A binder for this site has to cover a largely helical surface where nonpolar and aromatic side chains lie among charged and polar ones. Burying the first kind is favorable, but the second kind need partners to replace the water they lose. The target is a PRD domain-containing protein from Enterococcus, or possibly one domain of it.

Target sequence: MHLTLMMTKIIQDVIGIIESELAITFKKDSFNYSRFITHLRHLIQRQVRDQQIFSDNSELYSTVRLQYPKVAACVDKIDAYFEKEYHWKYSDEEKLYLIMHINRVCAEN

Starting design, an 84-residue helical minibinder: SKAREERIEQLVEFIADVLIDMGTPQALKYAKRFKEAYAKAGGKYGELEELTEEVLEDLEKIPQTKQVIFLKILLKMLLGRVKQ

Computed backbone of the complex, before any changes:
Amino acid sequence: MHLTLMMTKIIQDVIGIIESELAITFKKDSFNYSRFITHLRHLIQRQVRDQQIFSDNSELYSTVRLQYPKVAACVDKIDAYFEKEYHWKYSDEEKLYLIMHINRVCAEN
Amino acid sequence: SKAREERIEQLVEFIADVLIDMGTPQALKYAKRFKEAYAKAGGKYGELEELTEEVLEDLEKIPQTKQVIFLKILLKMLLGRVKQ
């Protein structure tokens, strides 16, 4: 399968999870949406290319989860999707950045 | 590394956005200082480190709202990256 087609499918699935879990509709022409999609592409590419970032921010990750529990629950479902469909594992740091990006986009709504 | 540079850039952007959203004159000055310090850094992040520590200290002196706590987390993450 072409990486472009796989990437498009994964992005659509993740967008669906976020819109469902957080009861939002992305403004797909917004600057923050475009930045989120760019980050999501990099996140996927790191798994496909086996170039994962190994940094431990577990304490900060735990703190962010307590402050933004709805977004954290959403990221847990995205993490489960990646693990179930592709057997990908993401570090606490990667998930922390995902929480921050989703929170930034949600602040527009 | 390239990944480190990407993380630092992302954190500076997030921090500046939160500061601009806070909108106080001091917050707007800090946002400008973060952007300028990153633009001038050339891989040497001593100024970003000092600025980050300065803002963290100032944030301890105000009410710990959800926005302040979020900003502190971003600043701590940036601090960890610039000390590497």

All structures and all verdicts on binding here come from computation, not experiment. Each round makes one binder mutation in the baseline, the best design so far.

## Round 1: D17A

D17A trims an aspartate in binder helix 1. The starting design has no reliable placement on the target, so its contacts are unknown. According to the prediction, the variant binds worse than the baseline and is dropped. It is also unplaced, leaving the loss unexplained.

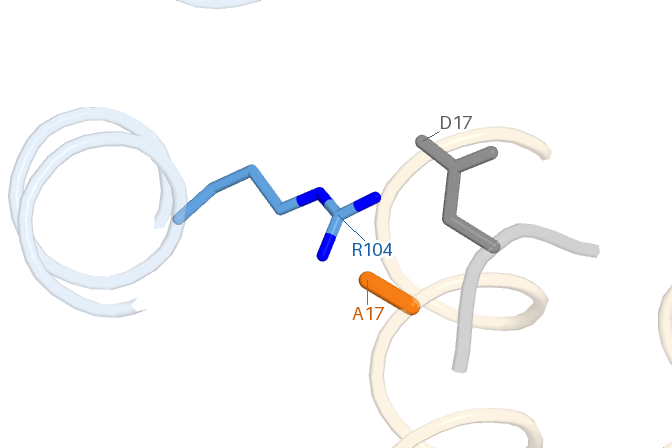
D17A near target Arg104, with the old side chain in gray, the new one in orange and target residues in blue. The close-ups each come from a single predicted structure, whose polar contacts are dashed; a bond that most other predictions lack is treated as absent in the text.

## Round 2: I73M

I73M swaps a branched side chain in helix 4, with no known partner, for a flexible one. With it introduced, predicted affinity holds about steady. The pose stays uncertain, and Ile73 remains.

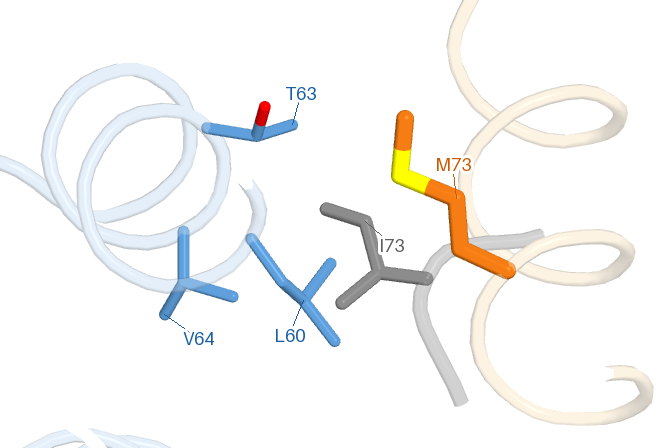
I73M with target Leu60, Thr63 and Val64.

## Round 3: L74V

L74V shortens another helix 4 residue whose contacts are undefined. Engineered into the baseline, it roughly preserves modelled binding. No dependable interface appears, and the mutation is not kept.

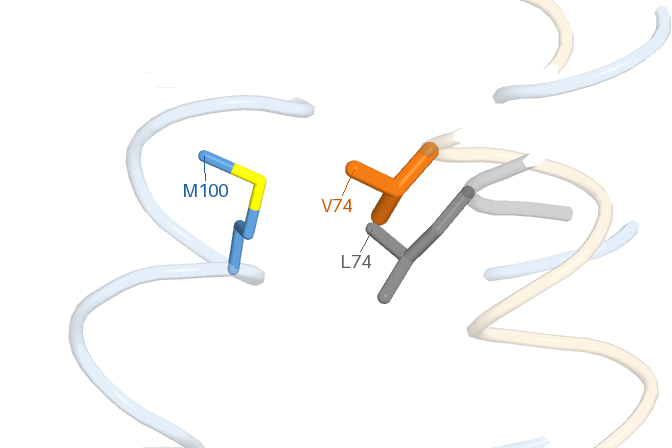
L74V with target Met100.

## Round 4: M77F

M77F puts an aromatic ring in place of a helix 4 methionine with no assigned contacts. In this variant, the computed interaction is essentially preserved. The binder still does not settle, and Met77 stays.

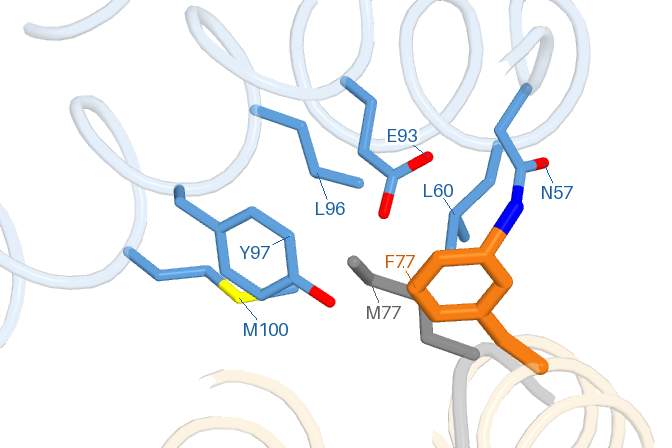
M77F with target Leu60, Leu96, Tyr97 and Met100.

## Round 5: R81K

R81K keeps the positive charge at a helix 4 position whose partners are unresolved. The predicted complex is about as strong as before, and the baseline stands. With neither design placed, this says little about whether lysine can replace arginine at an interface.

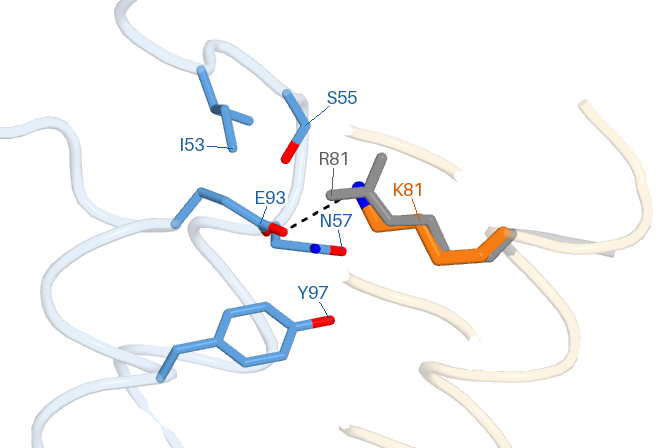
R81K with target Ile53, Ser55 and Asn57.

## Round 6: D17Y

D17Y replaces binder Asp17, still without a known partner, with a large aromatic residue. If it were made, binding would be expected to suffer, so Asp17 stays. No contacts explain this, but losses with both alanine and tyrosine suggest that the carboxylate matters.

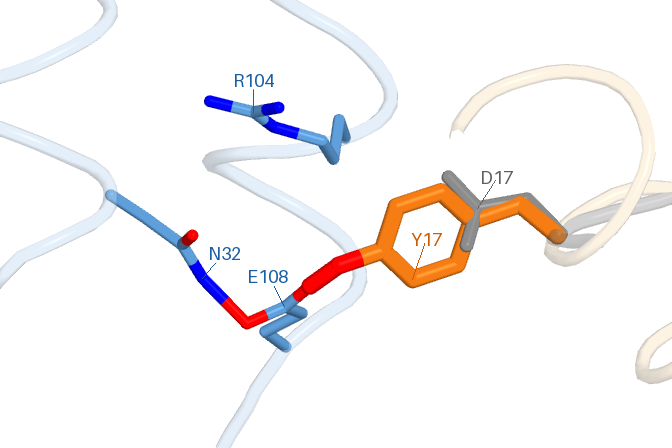
D17Y with target Asn32, Arg104 and Glu108, the old binder laid onto the new pose.

## Round 7: E6Y

E6Y exchanges a helix 1 glutamate of unknown role for tyrosine. According to the prediction, the variant binds much like the baseline. Its position on the target is still doubtful, and it is set aside.

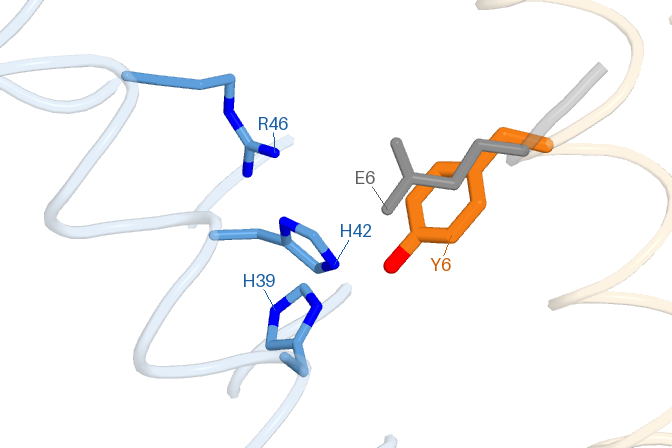
E6Y with target His39, His42 and Arg46.

## Round 8: G80S

G80S adds a small polar side chain to a helix 4 glycine with no established contacts. With it introduced, predicted affinity rises sharply, and the variant becomes the baseline. The binder now takes a well-defined pose, with Ser80 hydrogen-bonded to Asn57 in a target loop. That bond may fix the alignment, and replacing a flexible glycine may also steady the helix.

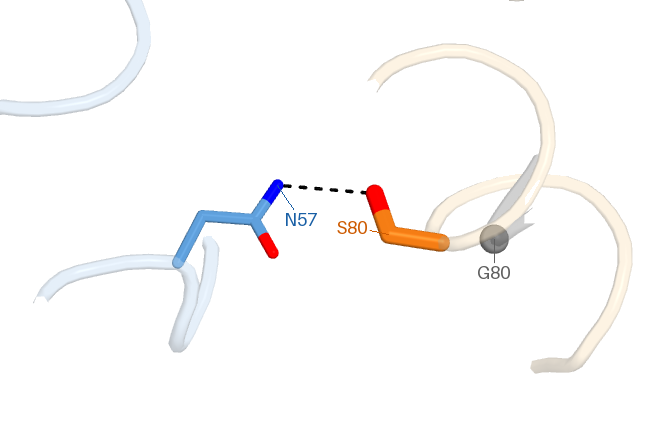
G80S with target Asn57.

## Round 9: D21W

D21W puts tryptophan in place of a helix 1 aspartate that forms a salt bridge with target Arg104. Engineered into the baseline, it greatly loosens modelled binding and is discarded. The defined pose is lost, probably because a bulky, neutral ring cannot replace the charge pairing.

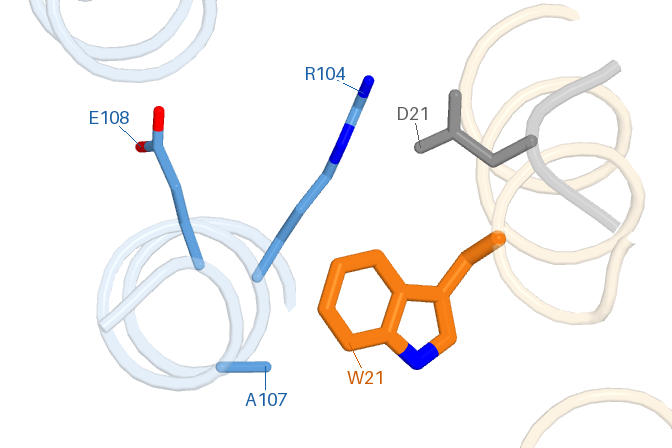
D21W with target Arg104, Ala107 and Glu108.

## Round 10: F70S

F70S removes a helix 4 ring that rests against target Met100, Asn103 and Arg104. In this variant, the predicted interaction is weakened, so Phe70 stays. Serine only grazes target Tyr68, Met100 and Asn103, and likely leaves uncovered the surface that the ring buried.

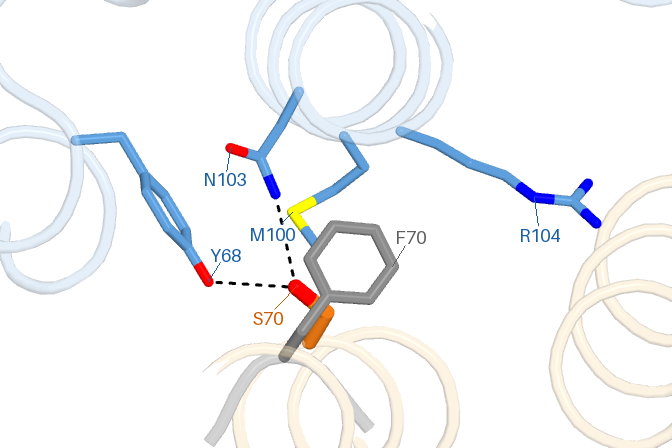
F70S with target Tyr68, Met100, Asn103 and Arg104.

## Round 11: L74F

L74F enlarges a binder leucine that lies against target Met100. Owing to this mutation, the modelled complex weakens greatly, and Leu74 is retained. The variant has no trustworthy placement, perhaps because the rigid ring is too large for the space. The smaller valine made little difference, though it was tried before any pose was defined.

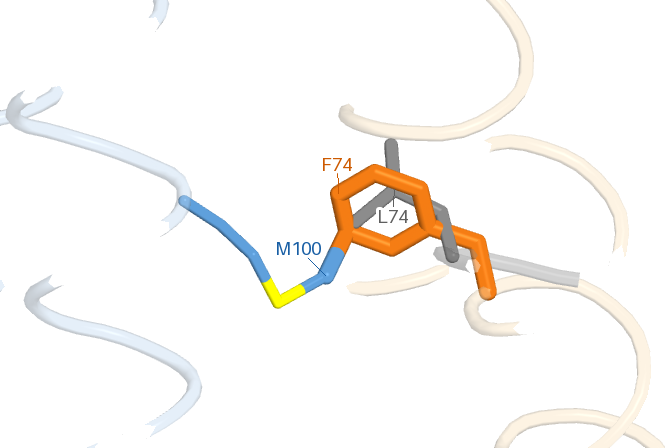
L74F with target Met100.

## Round 12: D21Y

D21Y substitutes tyrosine for the binder aspartate paired with target Arg104. If it were made, binding is predicted to be severely compromised, so the baseline is unchanged. The pose again becomes uncertain. Both aromatic replacements point to a need for the negative charge, although neither separates lost charge from added bulk.

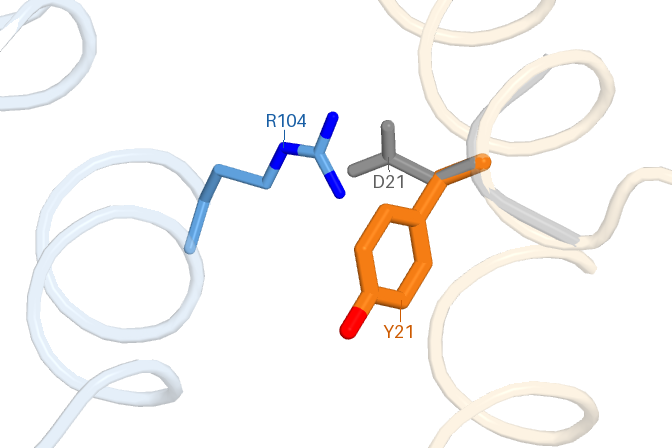
D21Y with target Arg104, the variant laid onto the earlier design's pose.

## Round 13: Q10L

Q10L changes a helix 1 glutamine that both touches and hydrogen-bonds to target Tyr97. According to the prediction, the variant binds far worse than the baseline and is dropped. It can no longer be placed reliably. Leucine is similar in size but has no amide, which suggests that this spot needs hydrogen bonding as well as shape.

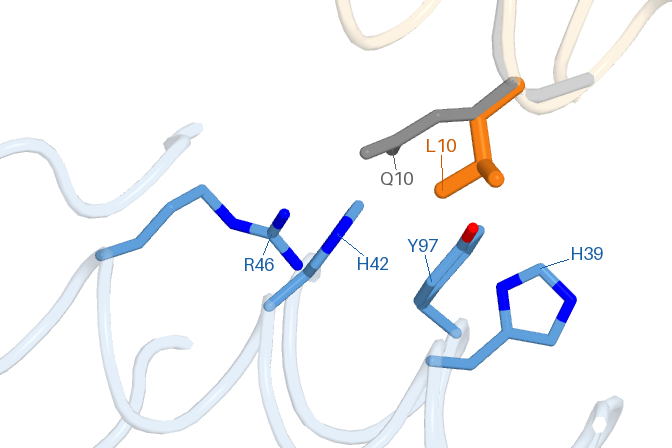
Q10L with target His39, His42, Arg46 and Tyr97, the variant laid onto the earlier design's pose.

## Round 14: R81E

R81E reverses the charge of a binder arginine that hydrogen-bonds to the backbone of target Phe54. With it introduced, computed affinity falls steeply, so Arg81 stays. No clear pose survives. Glutamate cannot donate a hydrogen bond to a backbone carbonyl, and nearby target Glu93 may repel it. Lysine, tested only in the unplaced design, keeps both the charge and the ability to donate.

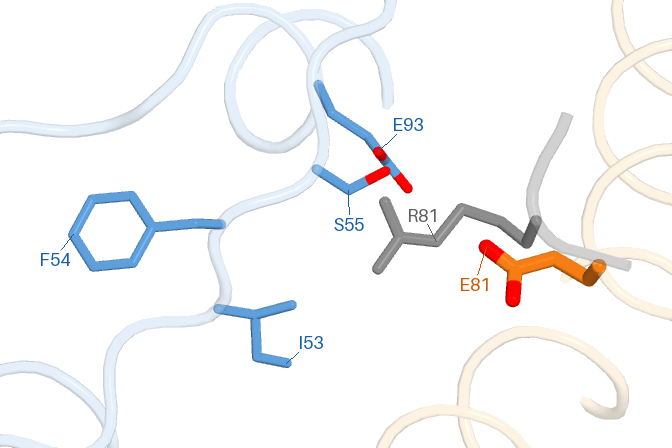
R81E with target Ile53, Phe54, Ser55 and Glu93.

## Round 15: R7K

R7K alters a helix 1 arginine that forms salt bridges with target Glu93 and Glu94, lies against Ile53 and Tyr97, and sits close to the like-charged Arg46. Engineered into the baseline, it drastically loosens predicted binding and is not adopted. The placement becomes unreliable even though the charge is kept. Arginine's flat, hydrogen-bonding end may therefore matter more than its charge.

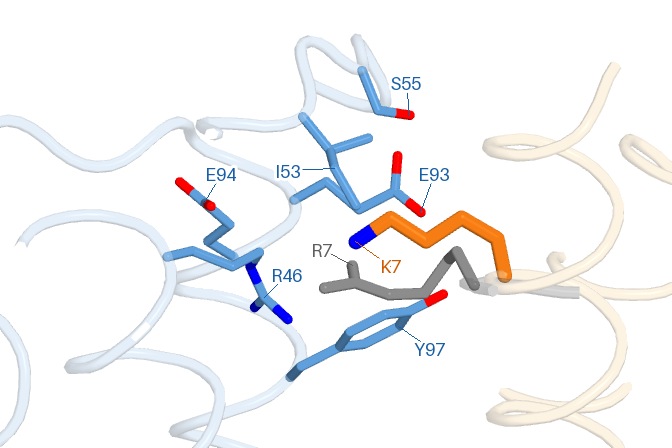
R7K with target Arg46, Ile53, Glu93, Glu94 and Tyr97.

## Round 16: R7Y

R7Y puts tyrosine in place of the same arginine, with its salt bridges to target Glu93 and Glu94, its contacts with Ile53 and Tyr97, and its proximity to Arg46. In this variant, the predicted interaction is strengthened, and the mutation is kept. Tyr7 nestles among target Arg46, Ile53, Glu93 and Tyr97 and hydrogen-bonds to Glu93. Elsewhere, binder Ala3 now touches target Gln51, while binder Gln10 meets target His42 and hydrogen-bonds to Arg46. The ring plausibly supplies the flat surface that lysine lacks while relieving the repulsion from Arg46.

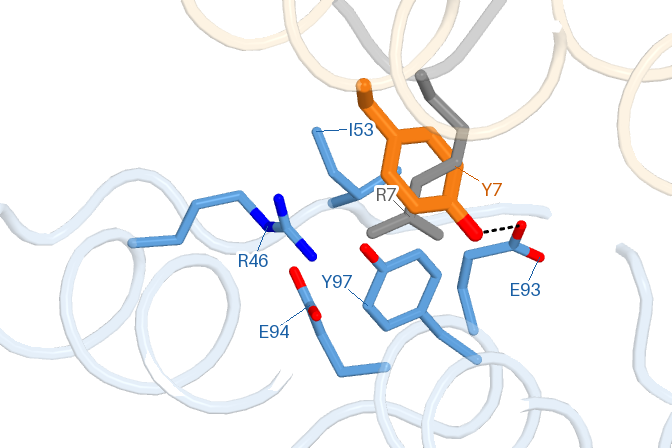
R7Y with target Arg46, Ile53, Glu93, Glu94 and Tyr97.

## What the predictions favor

The best design carries G80S and R7Y. It has a well-defined modelled interface and is predicted to bind far better than the start.

Final design: SKAREEYIEQLVEFIADVLIDMGTPQALKYAKRFKEAYAKAGGKYGELEELTEEVLEDLEKIPQTKQVIFLKILLKMLLSRVKQ

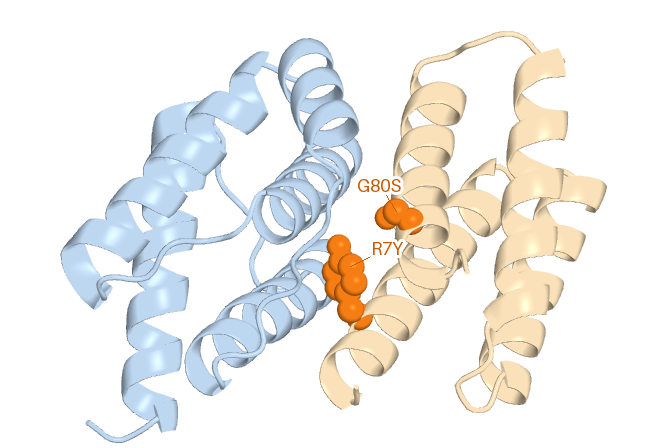
The final complex, with the target in pale blue, the binder in pale orange and the side chains that differ from the start as orange spheres.

The predictions favor a nonpolar center, built from binder helices 1 and 4, over target Tyr97 and Met100. Binder Phe70 and Leu74 cover Met100, and the models disfavor serine at 70 and phenylalanine at 74. Binder Leu11, Phe14, Ile73 and Met77 extend this patch, though none was varied once a pose was defined.

Around that center, the models favor matched polar groups. On helix 4, these are a small hydroxyl at binder position 80 for target Asn57 and a donor at 81 for the Phe54 backbone. On helix 1, they are a flat, hydrogen-bonding side chain at 7, with tyrosine the best tried, and an amide at 10 for target Arg46 and Tyr97. Binder Asp17 and Asp21 complete the edge by pairing with target Arg35 and Arg104, respectively. The predictions argue against neutral replacements for those aspartates, glycine at 80, glutamate at 81, leucine at 10 and lysine at 7.